# Fitting an antibody to an endonuclease domain

A surface that mixes aromatic rings with acids and bases asks two things of a binder: cover the greasy patches, and leave the charges with either water or a partner. That is the problem posed by this site on an endonuclease domain-containing protein from an unclassified Mesoflavibacter.

Target sequence: MYRKRIHSKTELKGLRAELRQSLTPAEAFLWSHLKAKQFHDLRFNRQHSIGYYIVDFYCAKLKLIIELDGEVHNNAVQAEKDQLRTNYLNSLGYTVIRFENKMVFDNLTSVFRSLEEYIS

Starting antibody Fv: VH: EVQLQESGPSLVKPSQTLSLTCSVTGVSVKSRLANWIRKFPGNKFEYMGYILGKTLIDYNPSLKSRISFTRDTSKNQFYLKLNSVTTEDTATYYCAIRLLKIWGAGTTVTVSS VL: DVVMTQSPVSLPVSLGDQASISCRSSQSLLDSNGNSLLHWFLQKPGQSPKLLIYKASNRQSGVPDRFSGSGSGTDFTFKISRVEAEDLGVYFCFQGYGQIVTFGGGTKLEIK

The two are predicted to dock like this:
């Protein structure tokens, strides 16, 4: 099932600018450890457009997308939407890995160990 | 080729501080997550914690009051200090990177009076 | 802490036998991408640990295909289809999902 609302390129440009200004605390915390090639000399970009989606973090070299979620997906409708988003991004050749915001604050070590699984 | 080598004393007296060095060749320590692990007699491994960069350091809670990690990017080294050692700290100590894919050779430390 | 329970403690085999080692975790090791962050390594006497299997079922580069891993979530199995003399040593599972890495107690693979 597709995401029903797809933004125009003009709408996405405005949304990207707004999102860069209002990162969540978890996004800001993870970014502070990814920016400036701090992790394996990899360049990450935040709030990157891929198709009609804006992803939280993206590494072009690995075609790796990182998504931070505010809660465990206990809602079947939301879980289906996330899977459709992931399937679309996968079809374009990207790998998507998701972390709960709570994990970033409480267990950042596990986040980075998981990311190392995707570094050859 | 990436190599890690631990160095330090082989014998430490109880109540002293154990200081170990992990020397890294083949990659820079600036952007690498380094792990410290020890193996007790009887084949029991214990993860001691990790260091990434200057500020992201996480210790095994069982050791948190006695342990510290540091690094020196100019020497390309990671360091371990373990305070107030007892005979129960007798172990082989390892450093590792790449999700415990690349390990040093290990250095055996005996704590004995 | 995630408790890792590994069995058996000792596994005597004849060369050419199949060997099977079990590892169970006290909580799920499954990440949001569908990977179980459970890994297997071998340590031979006097040598550094050598990673064999990562993310439950993936062989590390250079590891012979007689080694395999399976399982997901909390229950994992490591197998050697035909044991060779070079395979003898102590096998360990470990998990990278929790705040700290924890290890199984080890399985000594030895000749009958």
């Amino acid at each position: 099932m597709y995401r029903k609302r797809i933004h125009s390129k003009t709408e996405l440009k405005g949304l990207r600018a707004e999102l860069r200004q209002s990162l969540t605390p978890a996004e800001a915390f993870l970014w502070s450890h990814l920016k400036a090639k701090q992790f394996h000399d990899l360049r990450f970009n935040r709030q990157h457009s891929i198709g009609y989606y804006i992803v939280d973090f993206y590494c072009a070299k690995l075609k790796l997308i990182i998504e931070l979620d505010g809660e465990v997906h206990n809602n079947a409708v939301q879980a289906e939407k996330d899977q459709l988003r992931t399937n679309y991004l996968n079809s374009l050749g990207y790998t998507v890995i998701r972390f709960e915001n709570k994990m970033v604050f409480d267990n950042l070590t596990s986040v980075f160990r998981s990311l190392e699984e995707y570094i050859s | 080729e990436v190599q890690l080598q631990e160095s330090g004393p082989s014998l430490v007296k109880p109540s002293q501080t154990l200081s170990l060095t992990c020397s890294v060749t083949g990659v820079s320590v600036k952007s690498r997550l380094a792990n410290w692990i020890r193996k007790f007699p009887g084949n029991k491994f214990e993860y001691m914690g990790y260091i990434l960069g200057k500020t992201l350091i996480d210790y095994n809670p069982s050791l948190k009051s006695r342990i510290s990690f540091t690094r020196d990017t100019s020497k390309n080294q990671f360091y371990l200090k373990l305070n107030s050692v007892t005979t129960e700290d007798t172990a082989t100590y390892y450093c590792a990177i790449r999700l415990l894919k690349i390990w040093g050779a290990g250095t055996t430390v005996t704590v004995s009076s | 802490d995630v408790v890792m329970t590994q069995s058996p403690v000792s596994l005597p085999v004849s060369l050419g036998d199949q060997a099977s080692i079990s590892c169970r975790s006290s909580q799920s090791l499954l990440d949001s991408n569908g990977n179980s962050l459970l890994h297997w390594f071998l340590q031979k006497p006097g040598q550094s640990p050598k990673l064999l299997i990562y993310k439950a079922s993936n062989r590390q580069s250079g590891v012979p295909d007689r080694f395999s891993g399976s399982g997901s979530g909390t229950d994992f199995t490591f197998k050697i289809s035909r044991v060779e003399a070079e395979d003898l040593g102590v096998y360990f599972c470990f998990q990278g999902y929790g705040q700290i890495v924890t290890f199984g107690g080890g399985t000594k693979l030895e000749i009958k």

All structures and binding effects here are computed, not measured, and may be mistaken. HC and LC mark the antibody's heavy and light chains, and unprefixed residues belong to the target. Numbering is sequential along each chain. Each variant is built on and compared with the incumbent, the best design so far.

## 1. HC L52F + HC L99N + LC Q99K

HC L52 in CDR-H2 rests on F112. HC L99 in CDR-H3 lies against R113 and E117, while LC Q99 in CDR-L3 only grazes the target. Is the prediction a gain, a loss or no change from replacing all three? A gain, and this variant becomes the incumbent.

HC F52 reaches H33, Q38 and F39 as well as F112. HC N99 keeps a backbone hydrogen bond to E116 and adds a hydrogen bond to E117, and the LC K99 backbone bonds to N107. Nearby, HC L33 settles onto T109 and F112. A ring among rings and an amide beside an acid both make chemical sense, but no single change can take the credit.

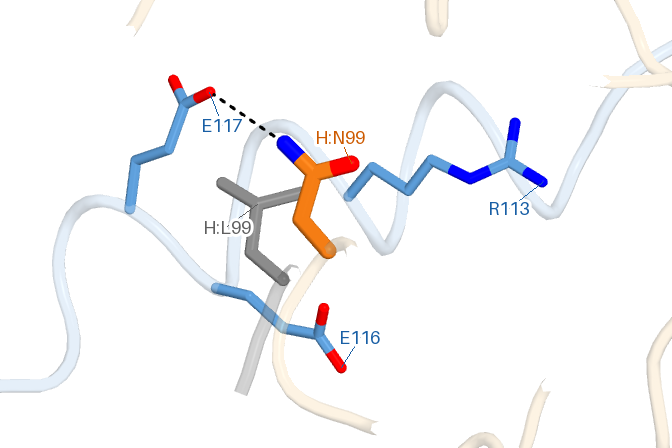
HC L99N beside R113, E116 and E117, with the old side chain gray, the new one orange and target residues blue. Throughout, dashed lines are the polar contacts of just the one model drawn; the text counts only contacts that most of the models share.

## 2. HC L56F + LC L37A + LC G96S

HC L56 in CDR-H2 touches H33, L108 and F112. LC L37 in CDR-L1 skims S110 and S114, and the LC G96 backbone in CDR-L3 hydrogen-bonds to S110. Would these changes tighten or loosen the modelled grip? Neither, likely, so the incumbent stays.

HC F56 trades F112 for F29, LC A37 has no lasting contact, and LC S96 loses the backbone bond. HC Y50 gains a hydrogen bond to T109, so the exchanges may cancel.

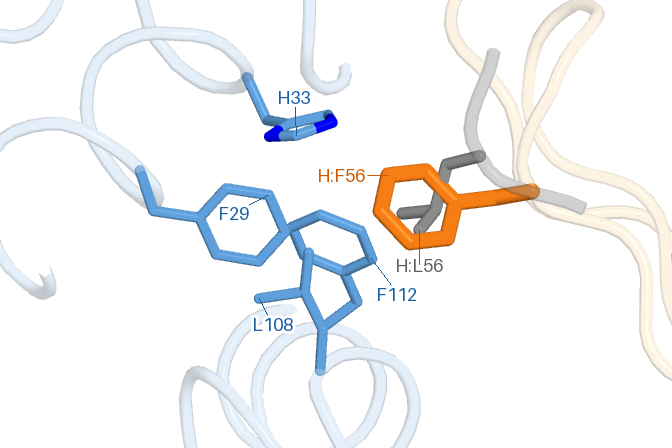
HC L56F with F29, H33, L108 and F112.

## 3. HC N35Q + HC F52S + LC K55N

HC N35 in CDR-H1 brushes R113, HC F52 covers the aromatic patch, and LC K55 in CDR-L2 forms a salt bridge with E117. Does this trio weaken predicted binding? Yes, severely, and it is dropped.

The variant cannot be placed reliably on the target, so its contacts are unknown. Removing both a ring and a charge pair is a plausible cause, though the effects cannot be separated.

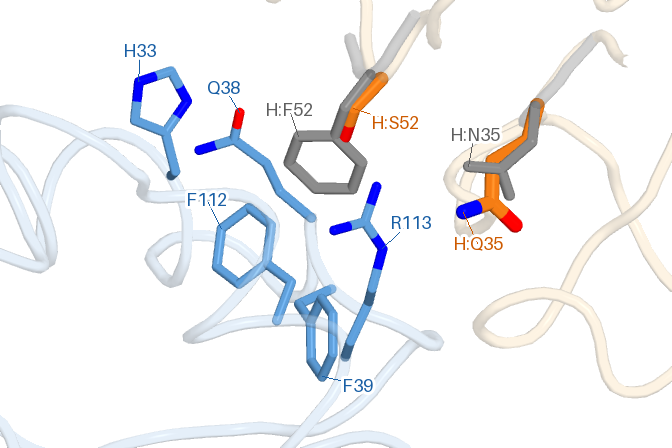
HC F52S + HC N35Q laid onto the earlier design's pose, with H33, Q38, F39, F112 and R113.

## 4. LC G96A

LC G96 meets S110 through a backbone hydrogen bond. Gain, loss or no change from adding a methyl group? No change is predicted, and glycine stays.

LC A96 only brushes S110 and R113, while HC Y50 bonds to T109, perhaps compensating.

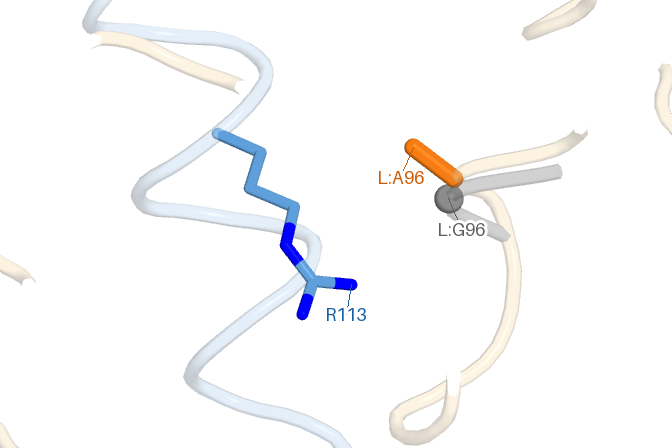
LC G96A next to R113.

## 5. HC K101R

HC K101 in CDR-H3 has no steady partner on the target. Would arginine tighten or loosen the predicted grip? Probably neither, so lysine remains.

HC R101 leans on E117 and HC Y50 bonds to T109, but HC L33 slips off T109. Since LC K55 already pairs with E117, another base may add little.

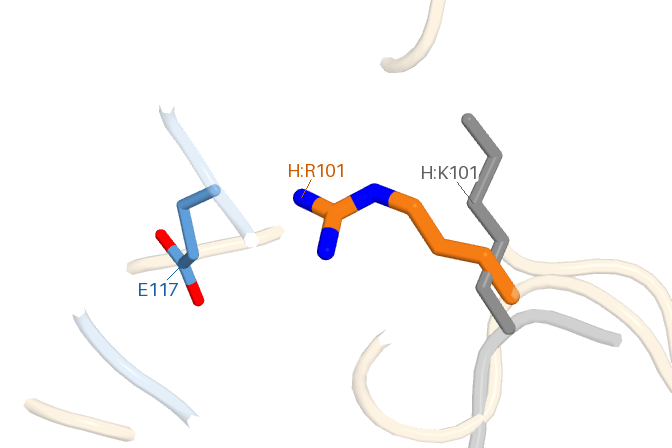
HC K101R next to E117.

## 6. HC F52W + LC L37I + LC Y54F

HC F52 sits against H33, Q38, F39 and F112. LC L37 is marginal, and the framework residue LC Y54 rests on E117. Do these changes weaken computed binding? Yes, they do, and the incumbent holds.

HC W52 loses H33, LC I37 makes no stable contact, and LC F54 scarcely reaches E117. Tryptophan may fit the patch less well, or the tyrosine hydroxyl may matter beside the acid.

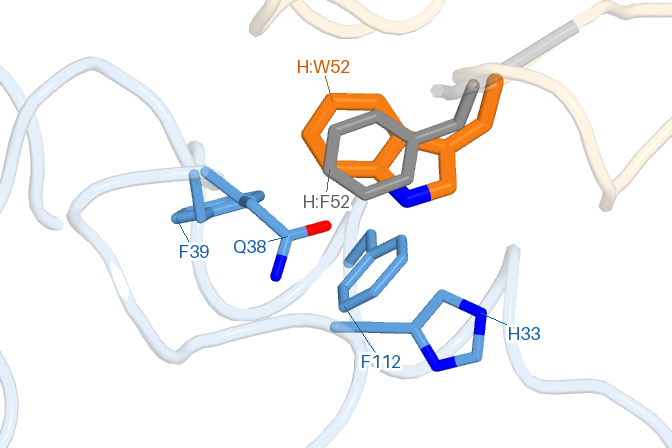
HC F52W among H33, Q38, F39 and F112.

## 7. HC T55D

HC T55 in CDR-H2 just grazes H33. Should we expect a gain, a loss or no change from an acid here? No change, so threonine is kept.

HC D55 touches H33 just as lightly, and its charge probably stays in water.

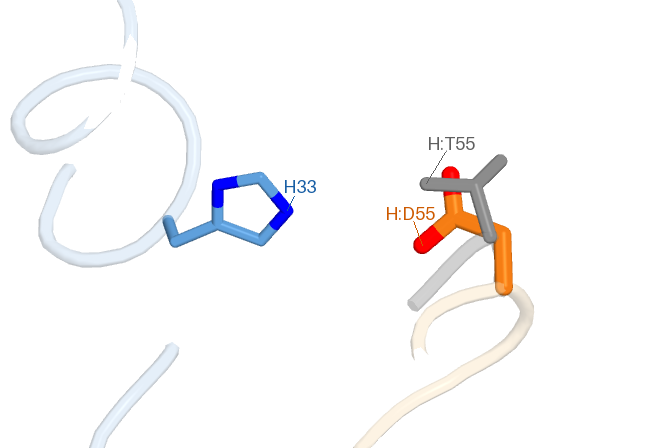
HC T55D near H33.

## 8. HC S31T

HC S31 in CDR-H1 lies against Q38 and H40, pairs backbone to backbone with H40, and hydrogen-bonds to D41. Would threonine tighten or loosen the modelled grip? Tighten it, and the change is carried forward.

HC T31 keeps all of this and also presses against D41. Its hydroxyl preserves serine's polar chemistry, while the extra methyl probably gives a snugger fit to the target loop.

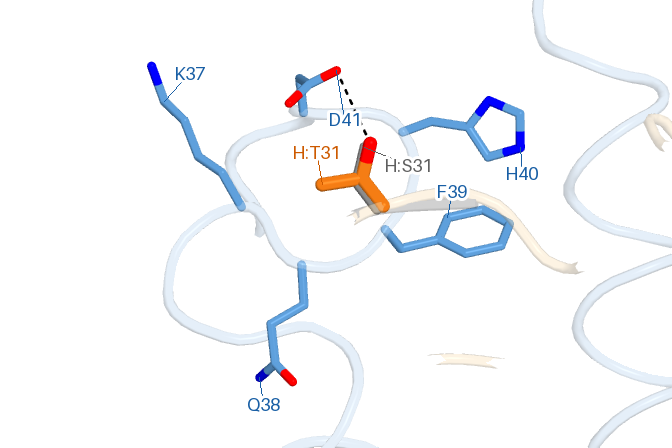
HC S31T along K37, Q38, F39, H40 and D41.

## 9. LC S32V

LC S32 in CDR-L1 hydrogen-bonds to the backbone of the target's R98. Does valine weaken predicted binding? No, it strengthens it, giving a new incumbent.

LC V32 nestles against the target's R98 and E100. Elsewhere, HC R98 gains contact with H40 and LC K99 loses its bond to N107. Charged side chains have greasy stems, and covering these may be worth more than a hydrogen bond that water can replace.

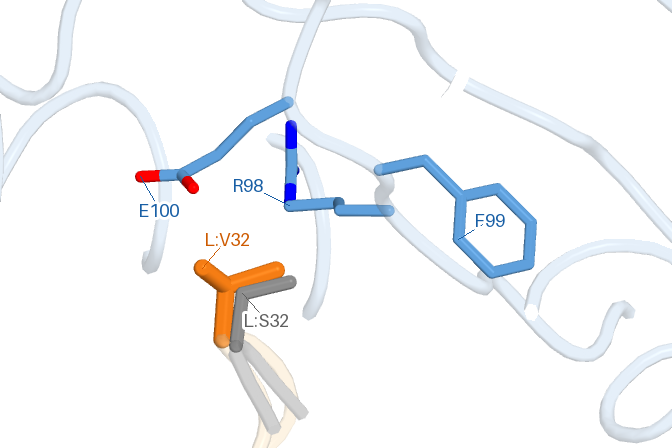
LC S32V with the target's R98, F99 and E100.

## 10. HC K101R

In the present incumbent, HC K101 lightly touches I119. Gain, loss or no change from arginine in this setting? No change is computed, and it is not adopted.

HC R101 forms a salt bridge with E117 while LC K55 loses its own. The acid seems simply to switch partners.

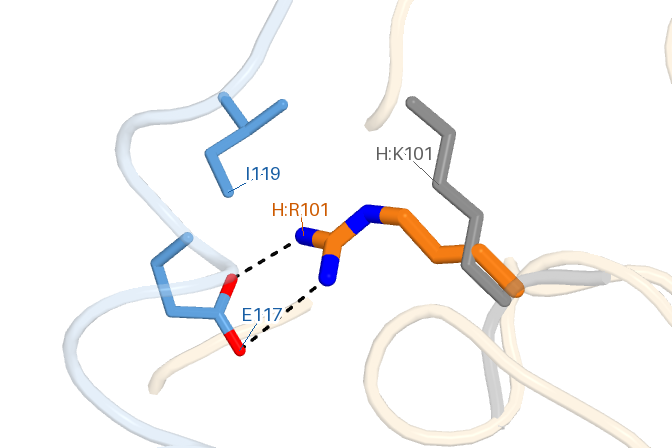
HC K101R with E117 and I119.

## 11. HC T31S + HC A34P + LC G96S

HC T31 holds Q38, H40 and D41, while HC A34, also in CDR-H1, has no lasting target contact. The LC G96 backbone now bonds to S110 and R113. Would these changes tighten or loosen the predicted grip? Loosen it, so none is kept.

HC S31 retains only a glancing touch on H40. HC R32 loses its hydrogen bond to H40, HC R98 leaves that residue, and HC L33 leaves T109. LC S96 keeps the backbone bonds, which points toward CDR-H1. Undoing the helpful threonine probably costs something, and proline may distort the loop.

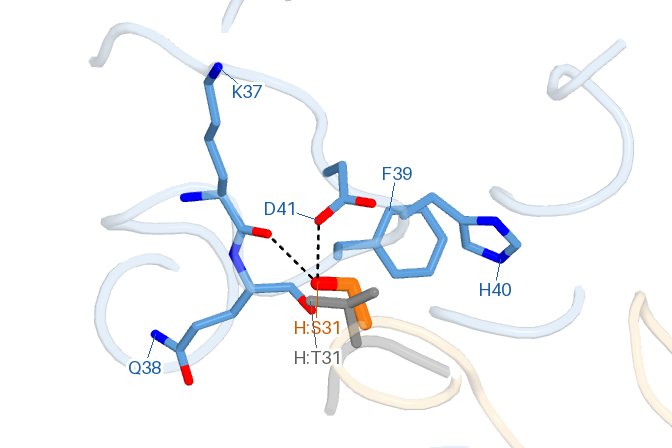
HC T31S along K37, Q38, F39, H40 and D41.

## 12. LC G96A

With the LC G96 backbone bonded to both S110 and R113, does alanine weaken binding? No, predicted binding looks unaffected, and the incumbent stands.

Both bonds fade to light contact, and HC Y50 again bonds to T109. The interface appears able to absorb this trade.

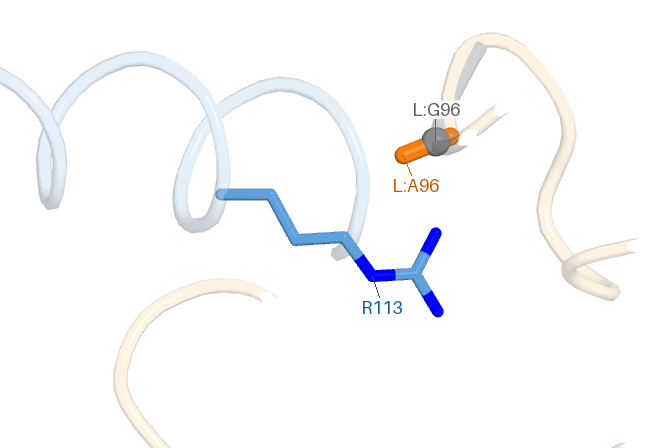
LC G96A beside R113.

## 13. HC T55D

HC T55 still sits at the fringe of H33. Gain, loss or no change from aspartate now? No change in the prediction, and threonine stays.

HC D55 finds no new partner, consistent with a position too peripheral to matter much.

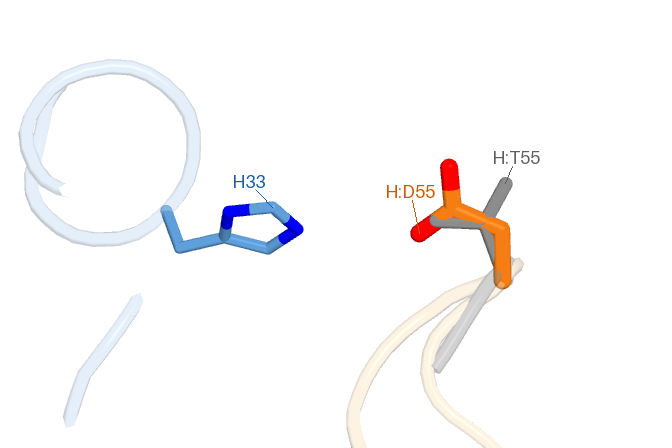
HC T55D beside H33.

## 14. HC L33K

HC L33 in CDR-H1 covers T109 and F112. Would lysine tighten or loosen the modelled grip? Loosen it greatly, and the variant is discarded.

HC K33 keeps F112 and gains a salt bridge with E116, but gives up T109. HC T31 stops packing against H40, and the hydrogen bonds from HC R32 to H40 and LC G96 to S110 disappear. The new charge pair probably cannot repay the cost of putting a charge in a greasy spot and disturbing the wider interface.

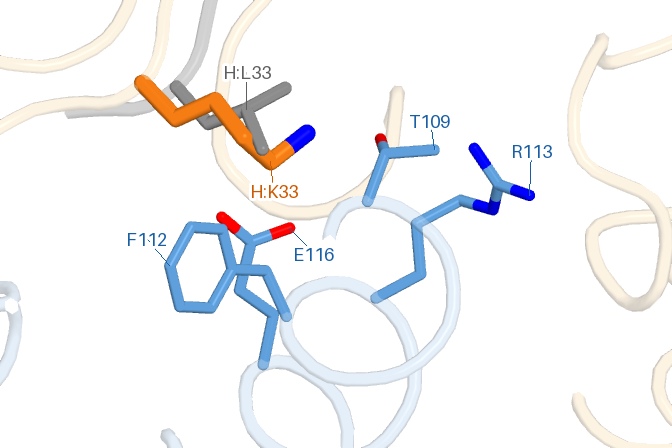
HC L33K with T109, F112, R113 and E116.

## What this target wants

The best design is variant 9, carrying HC S31T + HC L52F + HC L99N + LC S32V + LC Q99K. It is predicted to bind far better than the start, with moderate confidence in the modelled interface.

Final sequence: VH: EVQLQESGPSLVKPSQTLSLTCSVTGVSVKTRLANWIRKFPGNKFEYMGYIFGKTLIDYNPSLKSRISFTRDTSKNQFYLKLNSVTTEDTATYYCAIRNLKIWGAGTTVTVSS VL: DVVMTQSPVSLPVSLGDQASISCRSSQSLLDVNGNSLLHWFLQKPGQSPKLLIYKASNRQSGVPDRFSGSGSGTDFTFKISRVEAEDLGVYFCFQGYGKIVTFGGGTKLEIK

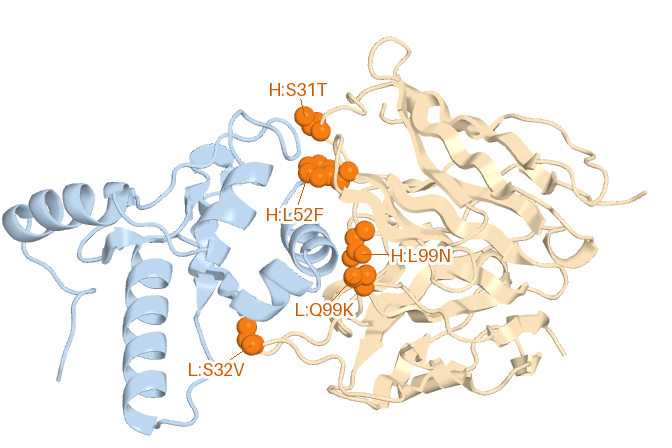
The final complex, with the target pale blue, the binder pale orange and side chains that differ from the start as orange spheres.

The predictions favor nonpolar cover around H33, F39, T109 and F112, supplied by HC L33, HC F52 and HC L56, although HC F52 is never tested alone. The clearest individual gains come from small branched side chains: HC T31, which keeps a hydroxyl beside D41, and LC V32, against the target's R98 and E100.

The best design also gives charges polar partners. HC R32 pairs with D41, HC N99 and LC K55 engage E117, and the CDR-L3 backbone holds R113.

The predictions argue most directly against lysine in place of HC L33. They also disfavor the combinations that shrink or enlarge HC F52 or put proline in CDR-H1. Extra charge pairing at E117, or an acid at the rim, offers no expected benefit.